Exploring a nanobody against a bacterial nucleotidyltransferase domain-containing protein

The target sequence is MIAVLYGSYAKGSAHKRSDIDLALYLNVKNEKEEMEIIDNILMSSDMDISILRLHDKDESPFVMQEALKGTHLIEPDTDTLYSITRKILHDCEDIRFRREIKVEQGR

The starting nanobody, numbered sequentially like the target, is QVQLQESGGGLVQAGGSLRLSCAASGGISSTYLVGWFRQAPGKEREFVAASRWGGDSAYYADSVRGRFTISRDNAKNTVYLEMNSLKPEDTAVYYCAAKDGYSTGSYRLENADFWGQGTQVTVSS

Folding the sequences together gives this model.
Amino acid sequence: MIAVLYGSYAKGSAHKRSDIDLALYLNVKNEKEEMEIIDNILMSSDMDISILRLHDKDESPFVMQEALKGTHLIEPDTDTLYSITRKILHDCEDIRFRREIKVEQGR
Amino acid sequence: QVQLQESGGGLVQAGGSLRLSCAASGGISSTYLVGWFRQAPGKEREFVAASRWGGDSAYYADSVRGRFTISRDNAKNTVYLEMNSLKPEDTAVYYCAAKDGYSTGSYRLENADFWGQGTQVTVSS
């Protein structure tokens, strides 16, 4: 399990209307279980929260990479963190490579 | 494309009950929140209730908690709002709405992706 505070609250630049940006990796068996855990987090807080799912394949890996630089709220499992970080970095480099090929081929 | 259609609005006396229906067509992802907001004339839109399409959790505004119940029938692709102990301040146009996402704003249906046309609920004293 990974929980990272990122964005303006992690940088100390939050204002009173800022959302708490939280990146999560949950060790759950299916999407329904994940959904219920996340919804319980959202319901239990008096503060505005925005959840970034670290295994969301539709989310930008660059956003995930920046989020992982934030403040870890729990001691992460080292093997899980390493595995996720490697995948995110690989996905970022894959996108950069594809962009470079398009530019060289004349746009 | 998701389409939402409300029904069941009407005129009811204070203390009475009413059941709204919202039929969804066009296929709704399990991660969508589907529910209601309401707007009285001259007032801002107010979140009422929402439920995850694929989940069991339900979310309510404080003003309706304990009086209103959201439920769904996935076989009919329909979400229901049972409104009990109705008060004149519940008078509004009720809109069905759907929103994807995992944020406090999402469960309150803020900036909803799809909306219905609305159904009028009028509670007389």
């Amino acid at each position: 399990m990974i929980a990272v505070l990122y964005g303006s609250y992690a940088k100390g630049s939050a204002h009173k209307r800022s959302d708490i940006d939280l990146a999560l990796y949950l060790n759950v068996k299916n999407e329904k279980e994940e959904m219920e855990i996340i919804d319980n987090i959202l319901m239990s807080s008096d503060m505005d929260i925005s959840i970034l799912r670290l295994h969301d394949k539709d989310e930008s890996p660059f956003v995930m990479q920046e989020a992982l630089k934030g403040t870890h709220l729990i001691e992460p499992d080292t093997d899980t963190l390493y595995s996720i970080t490697r995948k995110i970095l690989h996905d970022c480099e894959d996108i950069r490579f594809r962009r470079e090929i398009k530019v060289e081929q004349g746009r | 494309q998701v389409q939402l259609q409300e029904s069941g609005g009407g005129l009811v006396q204070a203390g009475g009950s009413l059941r709204l229906s919202c039929a969804a067509s066009g296929g709704i992802s399990s991660t969508y929140l589907v529910g209601w907001f309401r707007q009285a004339p001259g007032k801002e839109r107010e979140f009422v209730a929402a439920s995850r399409w694929g989940g069991d959790s339900a979310y309510y505004a404080d003003s309706v908690r304990g009086r209103f119940t959201i439920s769904r029938d996935n076989a009919k692709n329909t979400v229901y709002l049972e409104m009990n102990s109705l008060k004149p301040e519940d008078t509004a146009v009720y809109y069905c709405a759907a929103k994807d996402g995992y944020s406090t704003g999402s469960y309150r249906l803020e900036n909803a992706d799809f909306w219905g046309q609305g159904t009028q609920v009028t509670v007389s004293s």

All structures and binding effects described here are computer predictions, with none measured in the laboratory.

What does p.Tyr107Arg do in the binder's CDR3 loop? This candidate is predicted to bind much more weakly than the starting design, which remains the baseline. Tyr107 rests against the target's Leu42, whereas the arginine version yields no reliable model of the complex. A flexible, charged side chain is probably a poor substitute for tyrosine beside a hydrophobic leucine.

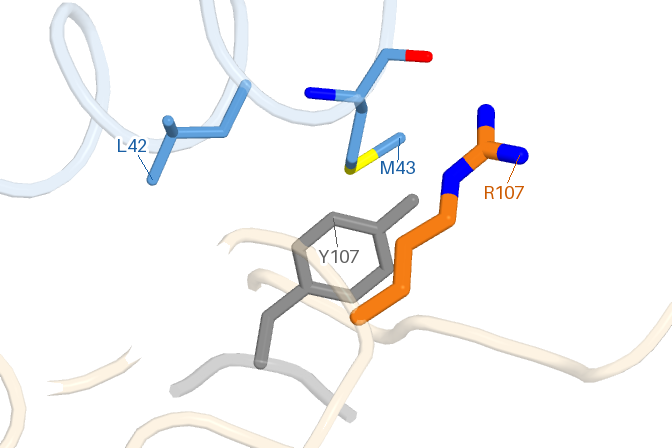
The mutation p.Tyr107Arg is overlaid on the baseline pose near target Leu42 and Met43, with the old side chain gray, the new one orange and target residues blue. Throughout, dashed lines are the polar contacts of just the one model drawn; only those that persist from model to model count as bonds in the text.

How do p.Ser30Arg, p.Asp56Gly and p.Ser103Thr fare together, one in each CDR? By the score, the candidate is far inferior and is set aside. In the baseline, Ser30 grazes target Glu31 and Met35, while Ser103 lies against target Ser50. The binder's Asp56 forms a salt bridge with target Lys32 but sits near the like-charged Glu36, so glycine removes both an attraction and a possible repulsion. No dependable pose emerges, and the three effects cannot be separated.

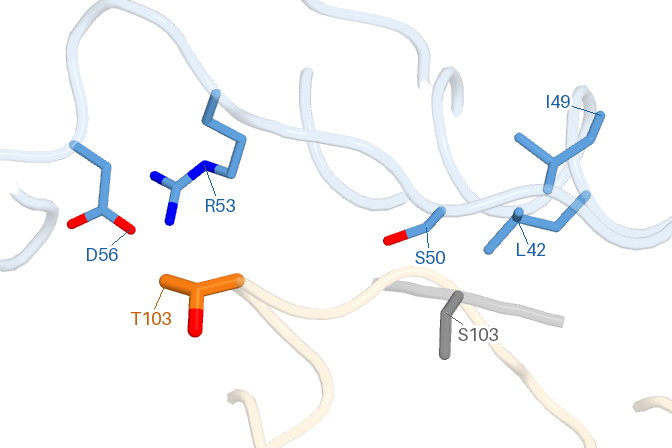
An overlay on the baseline pose shows p.Ser103Thr near target Leu42, Ile49 and Ser50.

What follows from p.Gly55Ala and p.Tyr59Pro in CDR2, with p.Tyr102Phe in CDR3? The candidate is predicted to bind much more tightly, and all three mutations enter the baseline. Gly55 only brushes target Met35, and alanine's methyl group extends that light touch to Glu36. Pro59 gives up the tyrosine's packing on target Met43 and makes no lasting contact.

Phe102 keeps the ring against target Met35, Ile38 and Arg53. It also keeps the backbone hydrogen bond with target Ile51, though it no longer packs on that residue. Shedding a hydroxyl may suit these largely nonpolar surroundings, but this candidate cannot tell us which mutation is responsible.

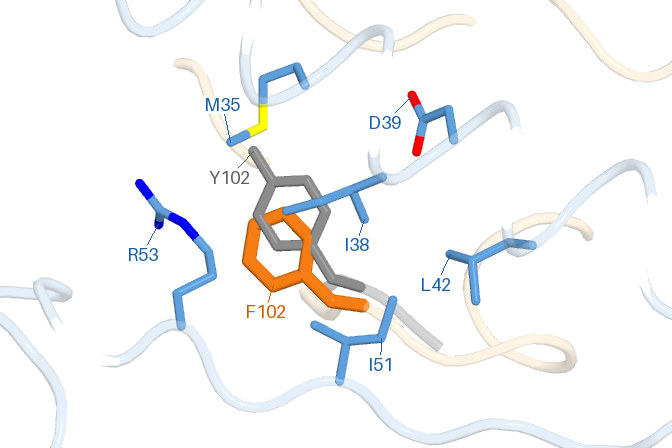
Target Met35, Ile38, Ile51 and Arg53 are drawn around p.Tyr102Phe.

What about p.Ser103Thr by itself? Predicted binding is far weaker, so serine stays. Its packing on target Ser50 gives way to a complex that cannot be modelled with confidence. The binder's residues on either side, Phe102 and Thr104, make backbone hydrogen bonds to the target strand that carries Ser50. Threonine adds only a methyl group, but a branch so near the backbone may disturb this close pairing.

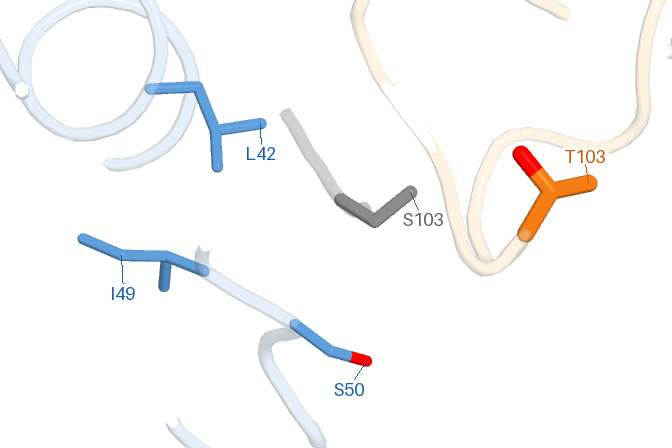
Here p.Ser103Thr is placed on the baseline pose beside target Leu42, Ile49 and Ser50.

How does CDR2 respond to p.Ser57Arg? The result is far inferior by the score and is dropped. Ser57 lightly touches target Asp39, Asn40 and Met43. Arginine might seem a natural partner for the aspartate, yet no trustworthy pose is found. The long side chain may simply lack room against this helix.

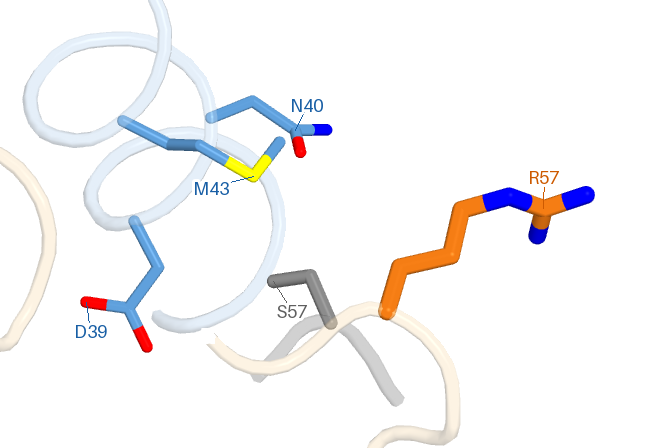
Target Asp39, Asn40 and Met43 accompany p.Ser57Arg, superimposed on the baseline pose.

Where do p.Arg52Asp, p.Asp56Leu and p.Phe102Tyr lead? This combination is predicted to bind much more weakly, leaving the baseline unchanged. Arg52, in CDR2, packs on target Met35 and forms a salt bridge with Asp39, so aspartate here would put acid against acid. Leu56 removes a negative charge near target Glu36, and Tyr102 returns a hydroxyl to the ring lying on target Met35 and Ile38. The charge reversal is a plausible culprit, but it is not isolated, and the candidate has no credible pose to inspect.

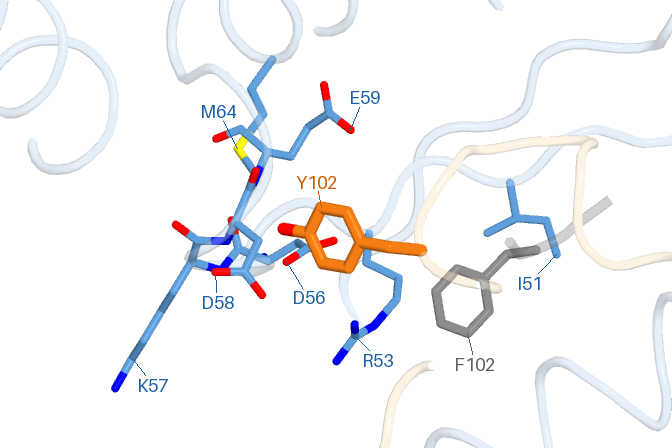
Laid onto the baseline pose, p.Phe102Tyr appears with target residues including Ile51, Arg53 and Met64.

What happens when p.Ser30Arg and p.Thr31Trp in CDR1 join p.Ala55His? The score places the candidate far below the baseline, and it goes no further. Ser30 hydrogen bonds to target Glu31 at this stage. Thr31 skims target Glu31, Met35 and Arg53, and Ala55 skims Met35 and Glu36. All three replacements are much larger and could crowd the helix, but with the placement uncertain, none can be singled out.

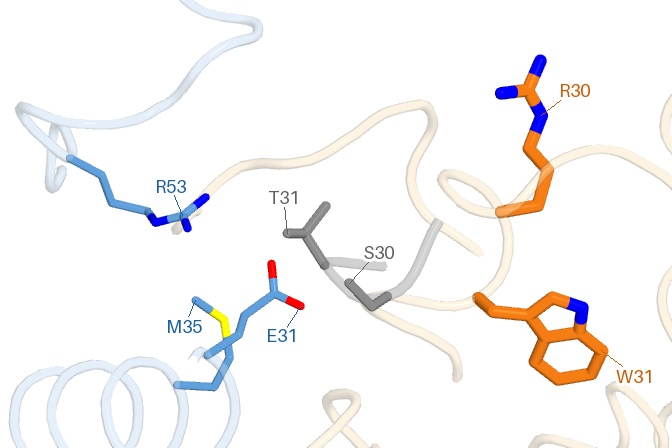
The mutations p.Ser30Arg and p.Thr31Trp are overlaid on the baseline pose by target Glu31, Met35 and Arg53.

And what of p.Ser57Asp, p.Thr104Phe and p.Tyr107Phe? They are predicted to make binding much weaker and are not kept. Asp57 brings a negative charge toward target Asp39. Thr104 packs on target Asp48, hydrogen bonds to the backbone of Met47 and Ile49, and pairs its own backbone with Ile49. Phenylalanine has no hydroxyl for such side-chain bonds. Tyr107, now lying on target Asp39, Leu42 and Met43, also loses its hydroxyl. Any of these could explain why no reliable complex results.

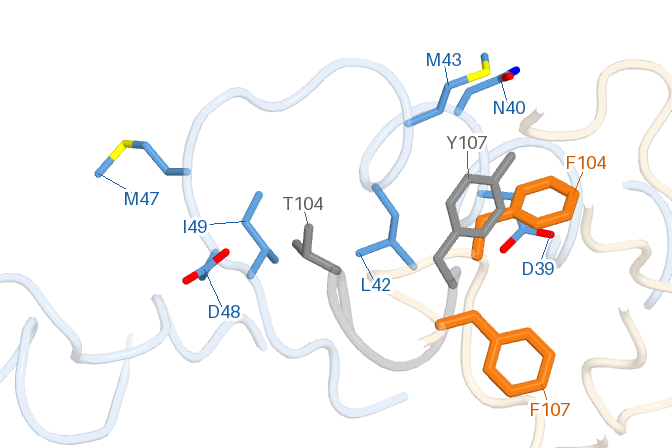
On the baseline pose, p.Thr104Phe and p.Tyr107Phe are shown near target Asp39, Leu42, Met43, Asp48 and Ile49.

How does p.Tyr107Lys compare? It is far inferior by the score, and tyrosine is retained. Lysine could in principle pair with target Asp39, but the model finds no convincing placement. As with arginine, a positive charge apparently cannot make up for tyrosine's fit against the target's Leu42 and Met43.

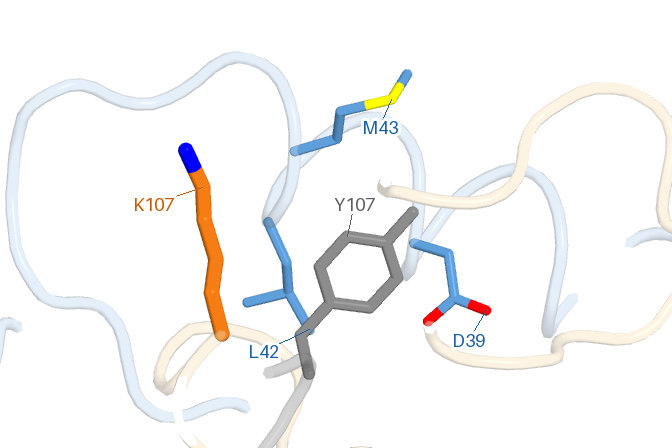
Target Asp39, Leu42 and Met43 are drawn with p.Tyr107Lys, overlaid on the baseline pose.

What does p.Ser30Arg do alone? This candidate is predicted to bind more tightly and becomes the baseline. Serine's hydrogen bond to target Glu31 is replaced by a salt bridge, and the matching of charges is a likely source of the gain. Other contacts shift too: Ala55 now packs on target Glu36, and Thr104 packs on target Leu42 and Ile49 while losing its hydrogen bond to the Met47 backbone. Both earlier candidates with Arg30 were rejected, which shows how companion mutations can conceal a useful one.

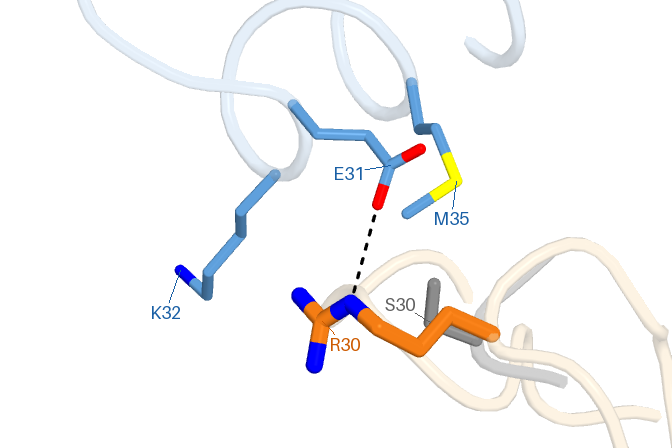
The mutation p.Ser30Arg is shown with target Glu31, Lys32 and Met35.

What comes of p.Thr31Ala, p.Arg52Asp and p.Arg108Glu? Predicted binding becomes much weaker, no secure pose is found, and the baseline stands. Thr31 has only glancing contact with target Glu31, Met35 and Arg53, as does CDR3's Arg108 with target Met43. Arg52 again surrenders its salt bridge with target Asp39. Turning two arginines into acids seems ill suited to an acid-rich surface, although the individual contributions remain unknown.

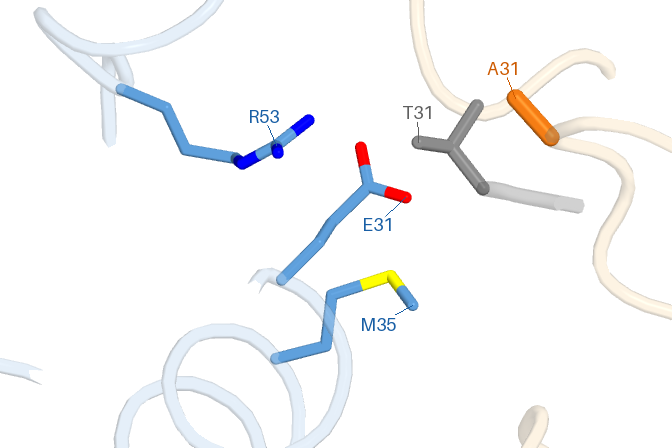
An overlay on the baseline pose places p.Thr31Ala near target Glu31, Met35 and Arg53.

How do p.Gly54Glu, p.Ser57Lys and p.Ser103Trp work out? The candidate is far inferior by the score and is discarded. Gly54, in CDR2, just reaches target Lys32 and Met35. Ser57 now packs on and hydrogen bonds to target Asp39, and Ser103 still lies on target Ser50. Each small residue gives way to a much bigger one, so crowding is a reasonable guess, but there is no reliable structure to check it against.

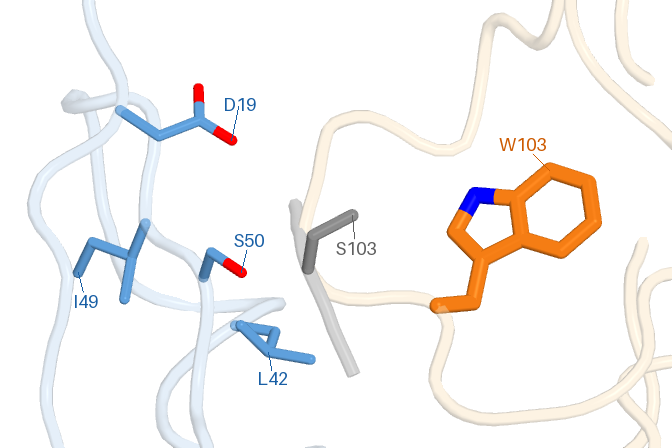
Superimposed on the baseline pose, p.Ser103Trp appears with target Asp19, Leu42, Ile49 and Ser50.

What is the effect of p.Tyr107Phe on its own? The candidate is predicted to bind much more weakly, so Tyr107 stays. Phenylalanine preserves the ring that covers target Asp39, Leu42 and Met43, yet the complex can no longer be placed with confidence. The hydroxyl therefore seems to matter as well. The baseline shows no hydrogen bond from it to the target, so the contacts leave its role unexplained.

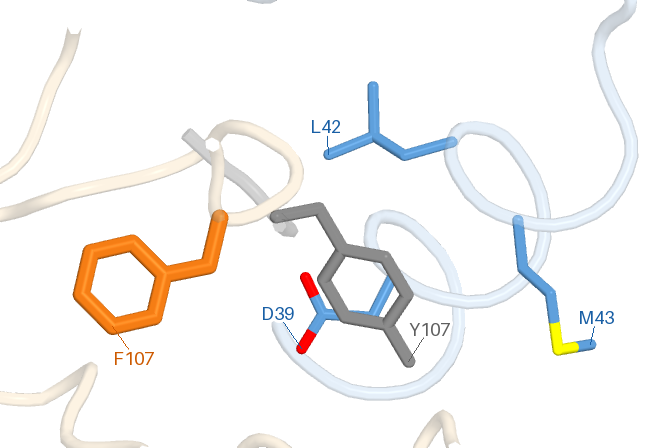
The mutation p.Tyr107Phe is laid onto the baseline pose beside target Asp39, Leu42 and Met43.

How about p.Ser57Asn? By the score it is inferior, though less drastically than the other rejected candidates, and serine is kept. Asn57 hydrogen bonds to target Asn40 and the Glu36 backbone and packs on Glu36 and Met43, but it loses serine's hold on Asp39. Meanwhile Thr104 regains its bond to the target's Met47 backbone and stops packing on Leu42 and Ile49. The new contacts apparently do not repay the losses, which suggests that this position suits a small residue directed at Asp39.

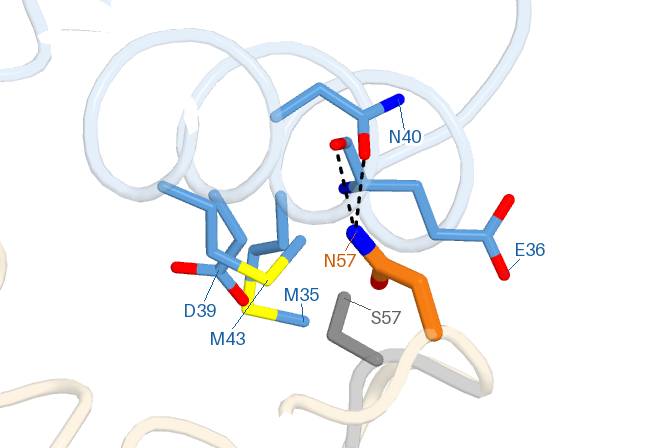
Target Glu36, Asp39, Asn40 and Met43 are drawn around p.Ser57Asn.

What does p.Phe102Tyr, a return to the starting residue, do by itself? Binding is predicted to be far weaker, and Phe102 remains. The baseline's packing on target Met35, Ile38 and Arg53 and backbone bond to Ile51 give way to an uncertain pose. Only a hydroxyl differs, and it may be costly to accommodate among nonpolar side chains. The same group is thus favored at binder position 107 and disfavored at 102.

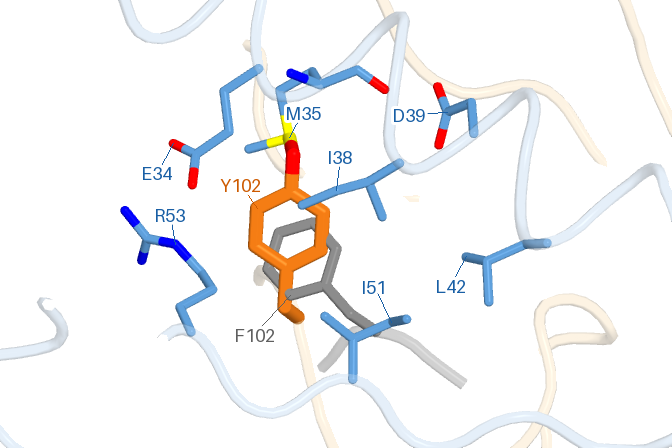
The mutation p.Phe102Tyr is shown among target Met35, Ile38, Ile51 and Arg53.

And the reversion p.Ala55Gly? This candidate is far inferior by the score, lacks a dependable pose and is not adopted. Ala55 packs on target Met35 and Glu36. Glycine removes the methyl group and makes the backbone more flexible, and either change could loosen CDR2's fit. Alanine and phenylalanine, which arrived together, now each prove to matter in this baseline.

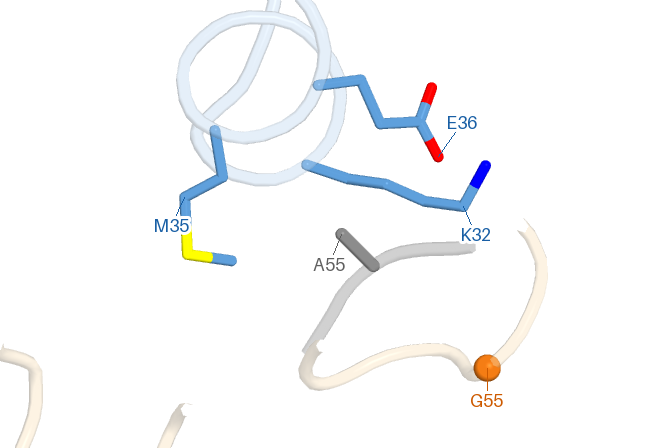
Overlaid on the baseline pose, p.Ala55Gly appears near target Lys32, Met35 and Glu36.

What happens when p.Ala55Gly, p.Phe102Tyr and p.Ser103Thr are combined? The candidate is predicted to bind much more weakly and is rejected. It removes the methyl beside target Met35 and Glu36, adds a hydroxyl to the ring on target Ile38, and introduces a branch next to target Ser50. Each mutation was unfavorable alone, and together they again give no trustworthy complex.

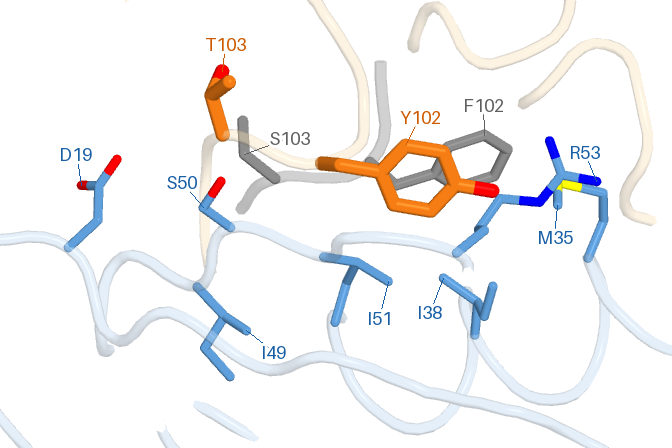
The mutations p.Phe102Tyr and p.Ser103Thr are shown with target Met35, Ile38, Ser50, Ile51 and Arg53.

The best design overall carries p.Ser30Arg, p.Gly55Ala, p.Tyr59Pro and p.Tyr102Phe. It is predicted to bind much more tightly than the starting nanobody, although its modelled interface is only moderately certain.

Its sequence is QVQLQESGGGLVQAGGSLRLSCAASGGISRTYLVGWFRQAPGKEREFVAASRWGADSAPYADSVRGRFTISRDNAKNTVYLEMNSLKPEDTAVYYCAAKDGFSTGSYRLENADFWGQGTQVTVSS

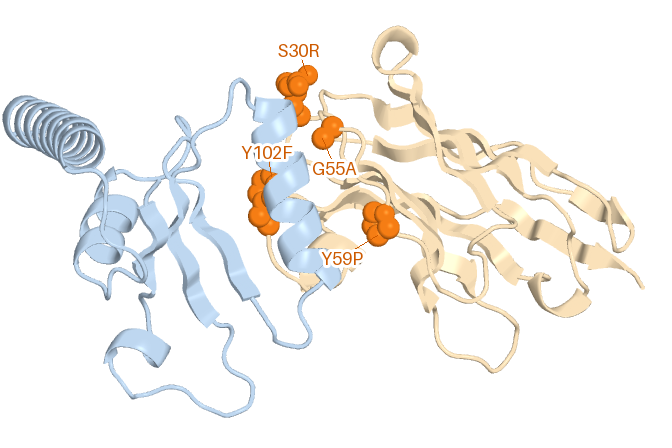
The whole final complex shows the target in pale blue and the binder in pale orange, with side chains that differ from the start as orange spheres.

For this target, the predictions favor a binder that grips both the helix running from Glu31 to Met43 and the neighboring strand. Along the helix, they favor matched charges: binder Arg30 with target Glu31, and binder Arg52 with target Asp39. Binder Asp56 also pairs with target Lys32, despite the nearby Glu36. Close to the helix, small residues are preferred, with alanine at 55 against target Met35 and Glu36, and serine at 57 bonding to target Asp39.

In CDR3, the predictions favor phenylalanine at 102 on target Met35, Ile38 and Arg53, a slim serine at 103, and tyrosine at 107 over target Leu42 and Met43. Phe102 and Thr104 pair their backbones with target Ile51 and Ile49, respectively. The binder's Arg52, Asp56, Pro59 and Thr104 were never varied alone, so their importance is less certain. The predictions argue against glycine at 55, larger side chains at 57 or 103, an added hydroxyl at 102, and either a positive charge or a missing hydroxyl at 107.